# Molecular recognition of a PqqD family protein by a nanobody

A binder for this PqqD family protein from Mycobacteriaceae faces a mixed surface, where aliphatic and aromatic side chains lie among acids and histidines. The problem is to bury the nonpolar groups without stripping water from charges left with no partner. All structures and effects described here come from a predictive model, not from measurement, and real binding may differ.

Target sequence: MASMLGSQVVHETIDGETVLINLATGSYYSLEGTAADLWSRLLAGEATADTAATLAAEHNGDAAAIEGTIAAFHQHLFEHGLIIAAPVPMPVSDSADLGTFQAPELHVYTDLREHLLADPVHDVDRETGWPAVAPER

Starting nanobody: EVKLVESGGGLVQPGGSLRLSCAASGSDVRFILMGWYRQTPGKQRDLVADILIGGVTNYGDSVKGRFTISRDNTKNTVYLQMNSLKPEDTAVYYCYGMAIRGETYWGQGTQVTVSS

In silico complex, binder last:
């Protein structure tokens, strides 16, 4: 399970929201709802086809369409260095019938990188607020 | 509105210990990063320690090995255990937090005085 993660990725899930941090890049990510569920299933080692079949039944959607959506989400995770294996390419269904299944979203934030890269000794003035959060570089 | 509320400051003898706490109130906001800075008169505000939501910690050189930061994500609370306190640790200690969506917050500060 931990072998699926990028080597410098940390994550935490609280009340259905998953936060991922790629320490190598300083980017962080938020997953909610569908995206958080898919993340947890991926870490648990569920095969994408099995996840898609389960969700298709639960949402009255087309399993192939849902499987393709999951693969696209996994591709986004891979592109951000959050997982180490590229997903297996999946046929795209013409139907695109997801039923009530909501496509997952990966919310990307880069603000932590600016804070972490500013100064490890932290010699900036912070008494008036967060210093120079805007990029100075 | 989110507010950071600090507690645990005070007067202590050298070699003693204090535990600072800082809790977020009034909102469902979650923090990607929480931590502590300190400021002595006439000097810049220095990083004491911070901790990411995933538990990764960072410490200022002067406190490494003596201070321990921790957090309780379900309570939106960060703690600073300060051991082996020295007169040089005398400062106003400020809690800070960075929300997941990038907003930053500061507490009002709590005085720590280490004096024989």
């Amino acid at each position: 399970m931990a072998s699926m993660l990028g080597s410098q990725v940390v994550h935490e899930t609280i009340d259905g929201e998953t936060v991922l941090i790629n320490l190598a890049t300083g980017s962080y990510y938020s997953l909610e709802g569908t995206a958080a569920d898919l993340w947890s299933r991926l870490l648990a080692g569920e095969a994408t086809a099995d996840t898609a079949a389960t969700l298709a039944a639960e949402h009255n959607g087309d399993a192939a369409a849902i499987e393709g959506t999951i693969a696209a989400f996994h591709q986004h995770l891979f592109e951000h260095g959050l997982i180490i294996a590229a997903p297996v390419p999946m046929p795209v269904s013409d139907s695109a019938d997801l039923g009530t299944f909501q496509a997952p979203e990966l919310h990307v934030y880069t603000d932590l990188r600016e804070h972490l890269l500013a100064d490890p000794v932290h010699d900036v003035d912070r008494e008036t607020g967060w210093p120079a959060v805007a990029p100075e570089r | 509105e989110v507010k950071l509320v600090e507690s645990g400051g005070g007067l202590v003898q050298p070699g003693g210990s204090l535990r600072l706490s800082c809790a977020a109130s009034g909102s469902d906001v979650r923090f990607i990063l929480m931590g502590w800075y300190r400021q002595t008169p006439g000097k810049q505000r220095d990083l004491v320690a911070d901790i990411l939501i995933g538990g990764v910690t960072n410490y200022g050189d002067s406190v490494k090995g003596r201070f321990t930061i921790s957090r309780d994500n379900t309570k939106n609370t960060v703690y600073l255990q300060m051991n082996s306190l020295k007169p040089e640790d005398t400062a106003v200690y400020y809690c800070y937090g960075m929300a997941i969506r990038g907003e930053t917050y500061w507490g009002q500060g709590t005085q720590v005085t280490v004096s024989s």

Numbering runs sequentially along each chain and follows no antibody scheme. Mutations are always in the binder, and each mutant is compared with the template, the best design so far.

## 1. L33V and I100G

The L33V/I100G mutant ranks lower than the starting design, and its placement on the target is uncertain. Binder Leu33 only grazes target Leu112, but Ile100 in CDR3 lies against target Val19, Tyr28 and Tyr109. Glycine removes that side chain and loosens the loop, plausibly the greater cost.

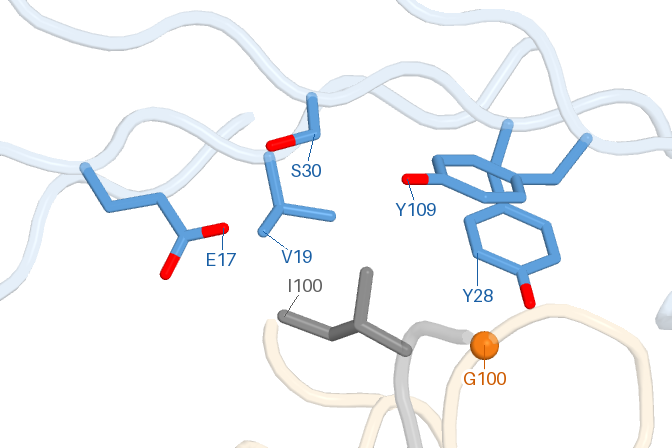
I100G is overlaid on the template's pose near target Val19, Tyr28 and Tyr109, with the old side chain gray, the new residue orange and the target's residues blue. In every panel, a dashed line is a polar contact in that particular model; some don't hold up in repeat predictions, and the text doesn't count them.

## 2. I32V and M98H

Together, I32V and M98H rank far higher and give the new template. The binder repositions, and Val32 in CDR1 keeps target Ile21 and Tyr28 while adding Leu112. In CDR3, His98 trades methionine's contact with target Tyr28 for Trp130, retains Leu112 and hydrogen-bonds to Asp111. A polar ring may suit this boundary between acid and hydrocarbon, although the mutations' contributions cannot be separated.

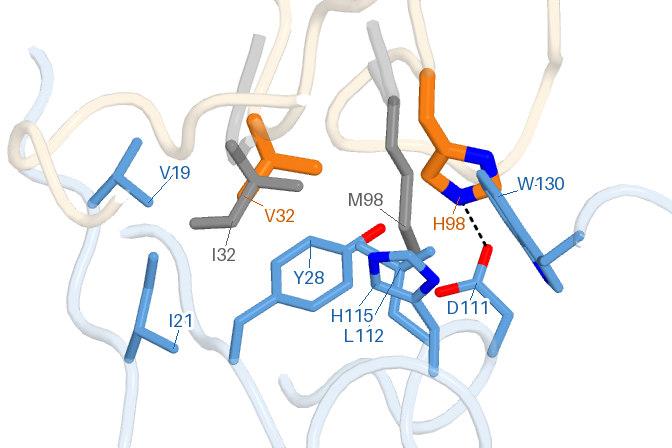
I32V and M98H are shown with target Ile21, Tyr28, Asp111, Leu112 and Trp130.

## 3. R30Y, L52Y, G54F and Y96N

Combining R30Y, L52Y, G54F and Y96N is predicted to be severely damaging. No reliable complex emerges. The mutations remove binder Arg30's salt bridges to target Asp15 and Glu17, and Tyr96's ring beside target Trp130. Aromatics at CDR2 positions 52 and 54 may also crowd target Ile21 and Val10.

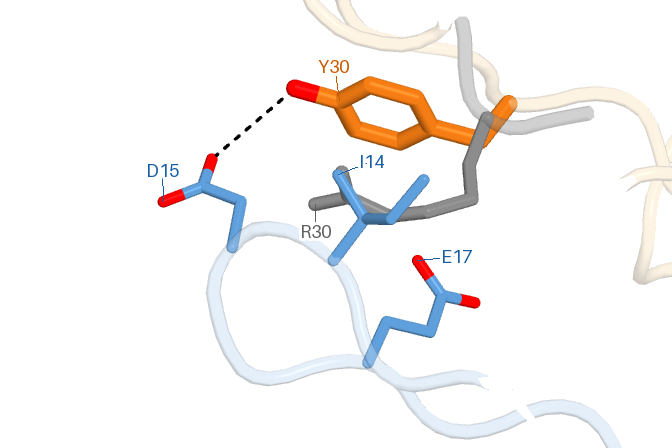
R30Y is shown with target Ile14, Asp15 and Glu17.

## 4. R30V and G54A

The pair R30V/G54A outperforms the template in silico and replaces it. Binder Val30 gives up arginine's salt bridges and only brushes target Glu17 and Val19. Ala54 adds a methyl against target Val10 and His11, while binder Val56 also reaches Val10. Closer CDR2 packing may outweigh ion pairs that compete with water.

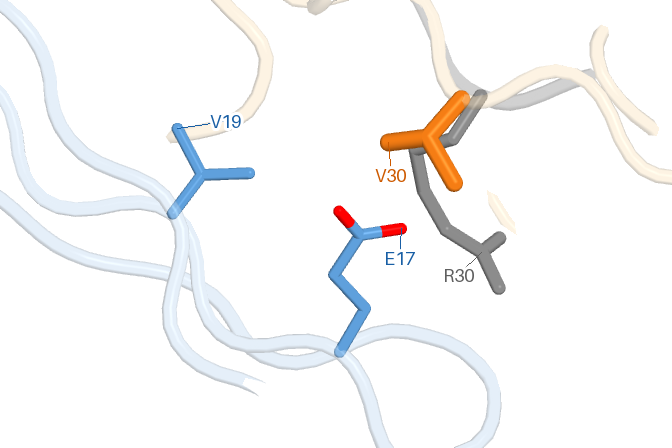
R30V is shown near target Glu17 and Val19, with the old binder overlaid on the new pose.

## 5. V56W and Y59K

With V56W and Y59K, the design scores below the template. In CDR2, Val56 rests on target Val10, whereas tryptophan only skims target Asp123 and Val124 in an altered orientation. Binder position 59 remains marginal with either residue. Binder Arg101 gains salt bridges to target Glu17 and Glu32, apparently too little to offset the lost packing.

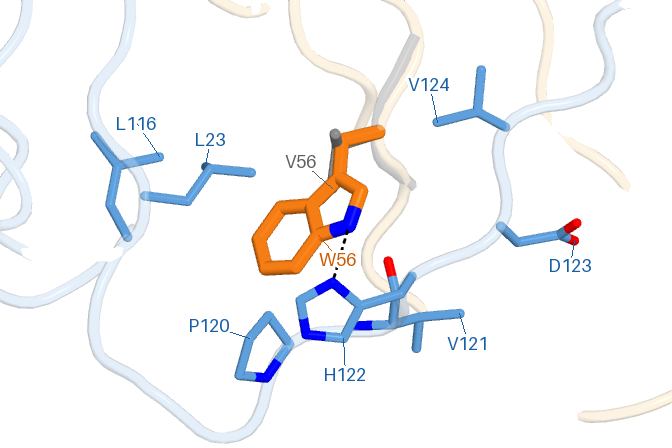
V56W is shown near target Asp123 and Val124, with the old binder overlaid on the new pose.

## 6. L33E, D50T, L52Q and A54D

The mutant carrying L33E, D50T, L52Q and A54D ranks far lower. Binder Glu33 loses leucine's contacts with target Leu112 and His115, Thr50 loses aspartate's hydrogen bond to His115, and Gln52 leaves target Ile21. Asp54 pairs with target Arg113, but the displaced binder's Ile53 abandons target Ile14 and Val19. Polar groups probably fit these largely nonpolar contacts poorly.

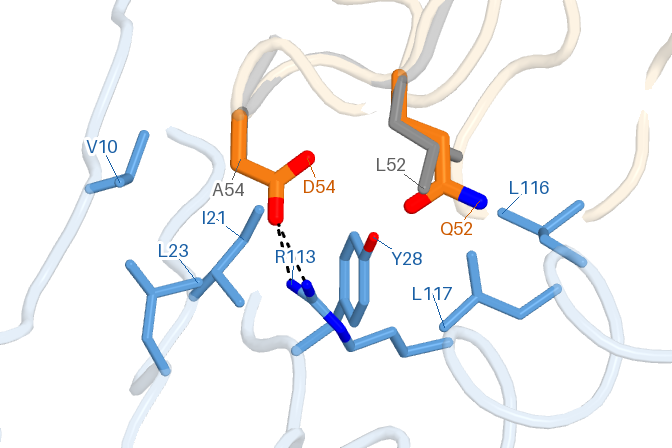
A54D and L52Q are shown near target Ile21, Arg113 and Leu116, with the old binder overlaid on the new pose.

## 7. D28S, L33M, G55D and I100V

The set D28S, L33M, G55D and I100V is predicted to be advantageous and becomes the template. Binder positions 28 and 55 stay clear of the target, and Met33 preserves contact with target Leu112 and His115. Val100 keeps target Val19 and Tyr109, exchanging a Glu17 contact and a backbone hydrogen bond to Tyr28 for packing against that tyrosine. Binder Val30, Val32 and Ile53 gain target Ile14, Val19 and Val10, respectively. Other contacts lapse, so the benefit may be a subtle overall refit.

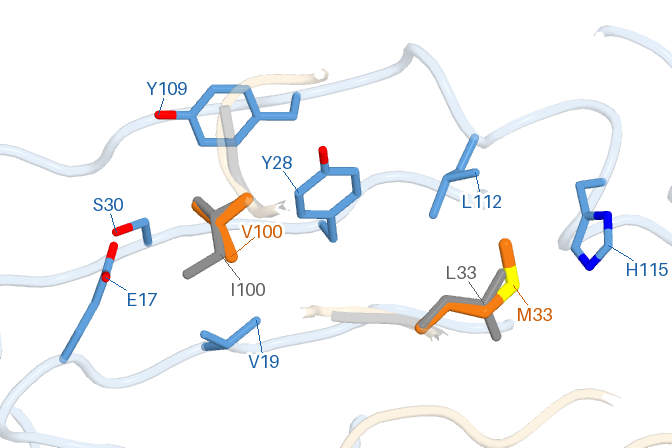
I100V and L33M are shown near target Val19, Tyr28, Tyr109, Leu112 and His115, with the old binder overlaid on the new pose.

## 8. V30R and H98F

Introducing V30R and H98F is expected to reduce affinity. Binder Arg30 forms salt bridges with target Glu12 and Glu17, but Phe98 cannot make histidine's hydrogen bonds to target Tyr28 and Asp111. The binder moves, and its Met33 leaves target Leu112 and His115. These losses seem to exceed the electrostatic gain.

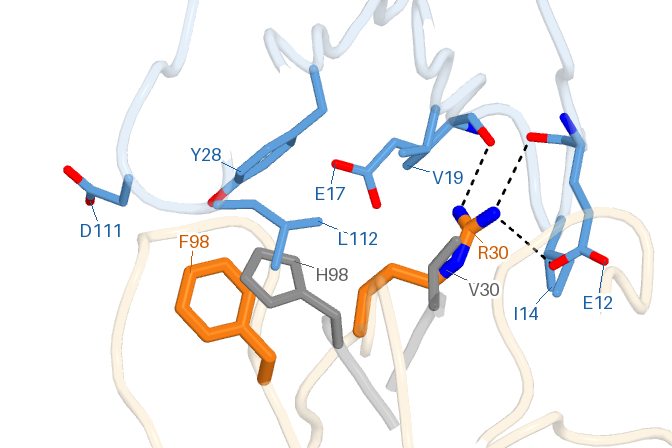
V30R and H98F are shown with target Glu12, Glu17, Tyr28 and Asp111.

## 9. D50Y, I53R, V56M and Y96W

The D50Y/I53R/V56M/Y96W mutant scores far below the template, with no dependable binding geometry. Binder Ile53 in CDR2 nestles among target Val10, His11, Glu12, Val19 and Ile21, so a long, charged arginine there is a likely offender. Enlarging binder positions 50, 56 and 96 may contribute.

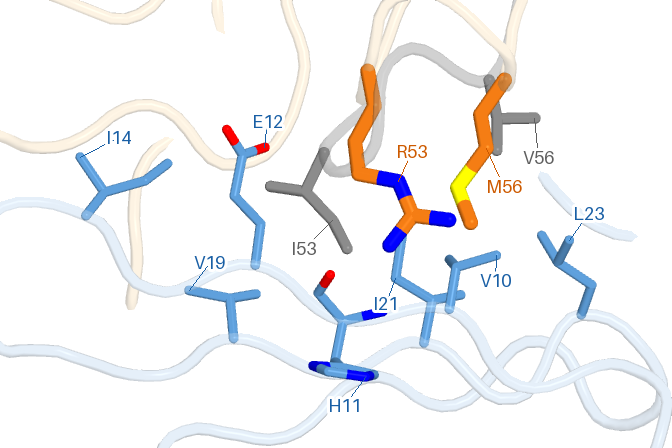
I53R and V56M are overlaid on the template's pose near target Val10, Glu12, Val19 and Ile21.

## 10. F31I, V32A, L52F and I53V

F31I, V32A, L52F and I53V together underperform badly in silico. Binder position 31 is peripheral, but Ala32 loses valine's contacts with target Val19 and Ile21. Val53 no longer reaches target Val10 or His11, while Phe52 adds His115 as the binder resettles. The shortened side chains probably leave the nonpolar patch underfilled.

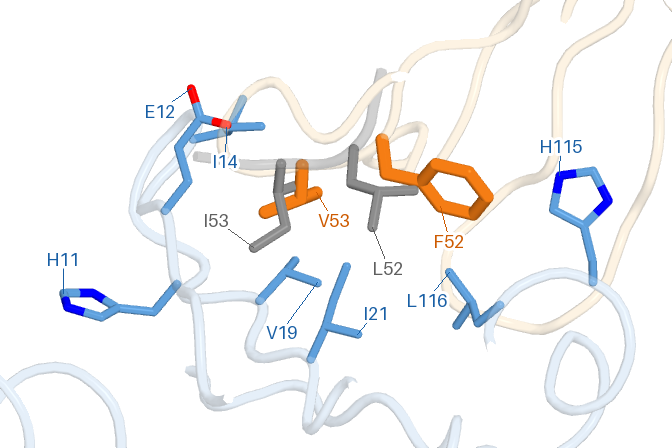
I53V and L52F are shown with target His11, Val19, Ile21, His115 and Leu116.

## 11. D50Y and V100T

D50Y with V100T is predicted to be tolerated, ranking about level, and the template is kept. Binder Tyr50 swaps the hydrogen bond to target His115 for contact with Leu116. Thr100, shaped much like valine, keeps target Val19 and Tyr28, loses Tyr109 and hydrogen-bonds to Glu17. Tyr50 is therefore unlikely to explain mutant 9 alone.

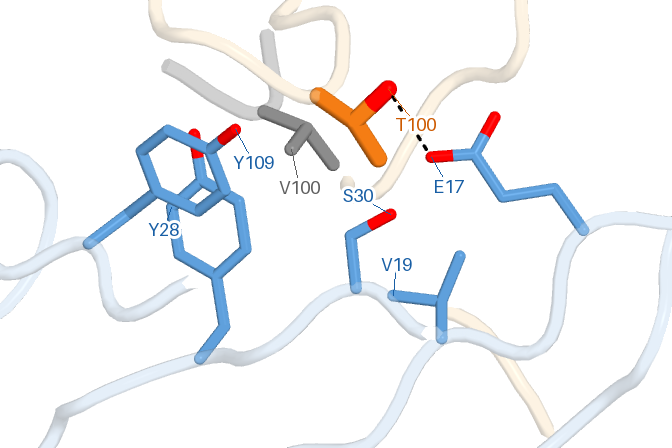
V100T is shown with target Glu17, Val19, Tyr28 and Tyr109.

## 12. L52I and I53M

The L52I/I53M mutant ranks far lower. Both residues keep their target partners, so their own contacts do not explain the drop. The binder does move, however: its Ala54 loses target Val10 and a backbone hydrogen bond to Glu12, and framework Arg71 loses its salt bridge to that glutamate. Altered side-chain branching may change how CDR2 sits.

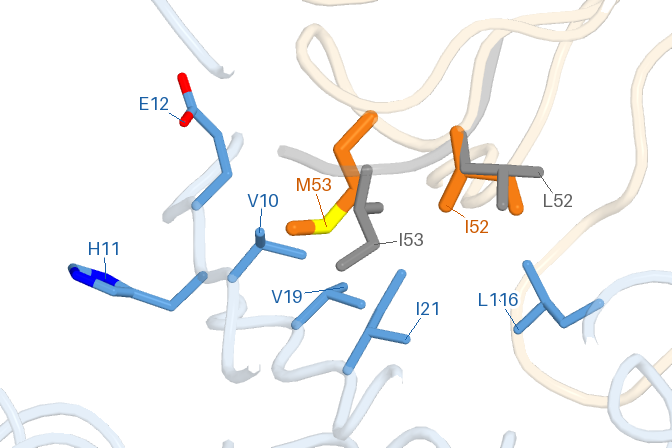
I53M and L52I are shown near target Val10, Glu12, Ile21 and Leu116, with the old binder overlaid on the new pose.

## 13. V32D and D50S

Pairing V32D with D50S is predicted to be highly damaging, and the model finds no convincing complex. Aspartate replaces a valine surrounded by target Val19, Ile21 and Tyr28, where burying a charge should be costly. Binder Ser50 may forfeit the hydrogen bond to target His115, but mutant 11 suggests that bond is replaceable.

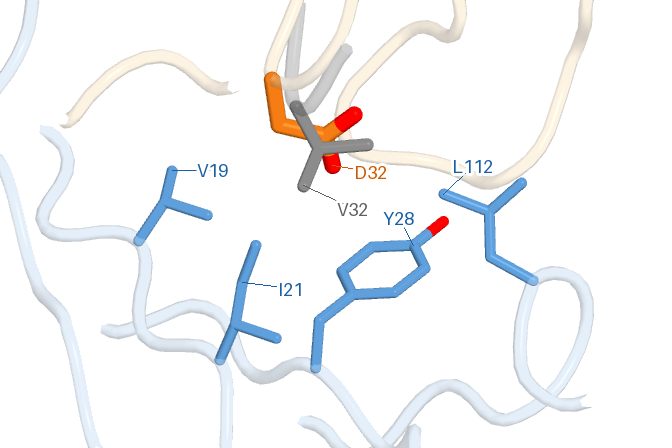
V32D is overlaid on the template's pose near target Val19, Ile21 and Tyr28.

## 14. F31T, D50E, V56T and G102Y

The combination F31T, D50E, V56T and G102Y scores below the template. Binder Glu50 still hydrogen-bonds to target His115, and positions 31 and 102 remain at the fringe. The more polar Thr56 has only a weak hold on target Val10, while binder Val32 and Leu52 lose target Val19 and Leu116, respectively. Thinner nonpolar packing may be responsible.

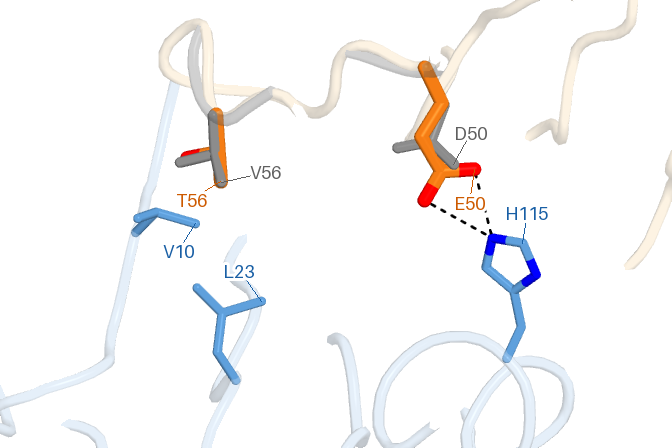
D50E and V56T are shown near target Val10 and His115, with the old binder overlaid on the new pose.

## 15. A54T and R101N

A54T and R101N are expected to reduce affinity sharply. Binder Thr54 touches target Val10 and His11 but loses the backbone hydrogen bond to Glu12. In CDR3, short, neutral Asn101 gives up arginine's salt bridges to target Glu17 and Glu32 and its contact with Tyr109. Either mutation could drive the accompanying reorientation.

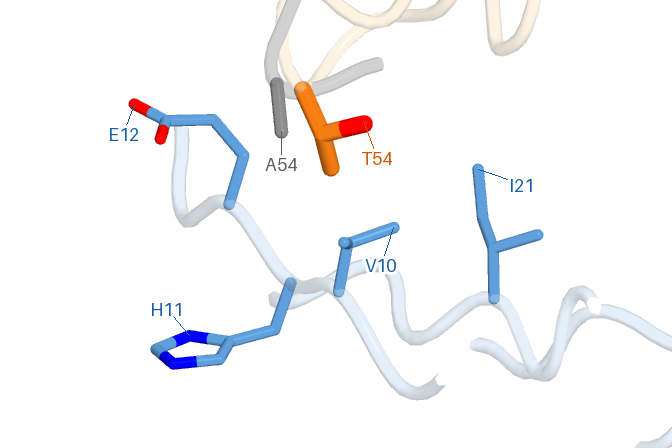
A54T is shown with target Val10, His11 and Glu12.

## 16. M33K and I53R

The M33K/I53R mutant falls far below the template in silico. Binder Lys33 leaves target Leu112 and His115 for Leu116. Arg53 pairs with target Glu12 but loses Val10, His11 and Ile21, and the binder is displaced. As in mutant 6, a new salt bridge seems poor compensation for disrupted nonpolar packing.

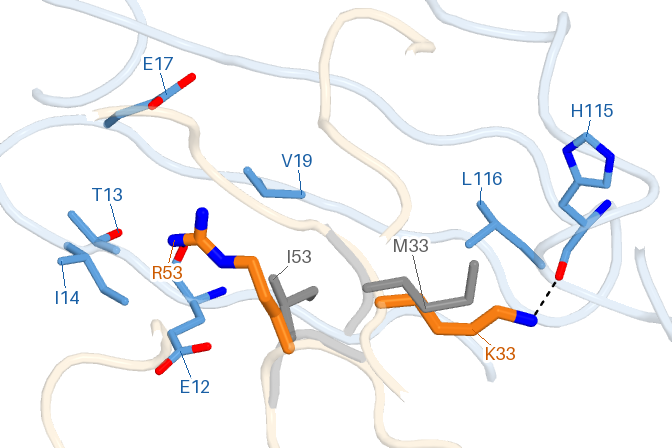
I53R and M33K are shown with target Glu12, Val19, His115 and Leu116.

## 17. V56T and R101K

With V56T and R101K, the design ranks lower. Binder Thr56 again only grazes target Val10. Lys101 keeps its charge yet loses both salt bridges and scarcely reaches target Tyr109, and the binder tilts into a different arrangement. Arginine's broad, flat guanidinium may matter, although both Thr56 mutants underperform.

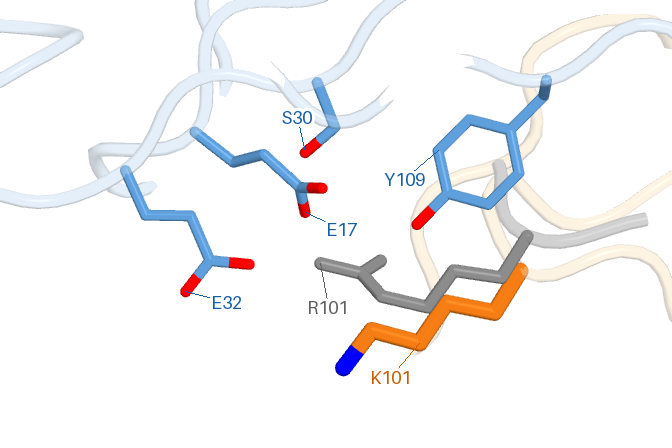
R101K is shown with target Glu17, Glu32 and Tyr109.

## What the target wants

Mutant 7 is the best design, ranking far higher than the start, with a confidently predicted interface.

Final nanobody: EVKLVESGGGLVQPGGSLRLSCAASGSSVVFVMMGWYRQTPGKQRDLVADILIADVTNYGDSVKGRFTISRDNTKNTVYLQMNSLKPEDTAVYYCYGHAVRGETYWGQGTQVTVSS

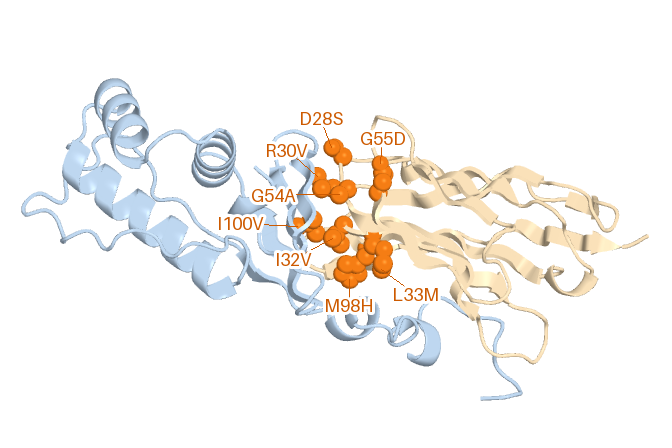
The final complex has the target in pale blue and the binder in pale orange, with side chains that differ from the start as orange spheres.

The predictions favor closely fitted aliphatic side chains across the target's Val10, Ile14, Val19, Ile21 and Tyr28. The binder supplies Val30 and Val32 from CDR1, Leu52, Ile53, Ala54 and Val56 from CDR2, and Val100 from CDR3. Its Met33 covers target Leu112 and His115, and framework Tyr37 meets target Trp130.

Polar groups are favored where they have well-placed partners: binder His98 with target Tyr28 and Asp111, Arg101 with target Glu17 and Glu32, and framework Arg71 and Lys75 with target Glu12. Binder positions 50 and 100 have some latitude, accepting tyrosine and threonine together.

Because the mutations come in groups, individual preferences remain inferences. The predictions argue against charges at binder positions 32, 33 and 53, against shrinking 32 to alanine or 100 to glycine, against reshaping 52 to 54 or 56, and against replacing His98 or Arg101. Above all, they disfavor gaining a salt bridge at the expense of the nonpolar fit.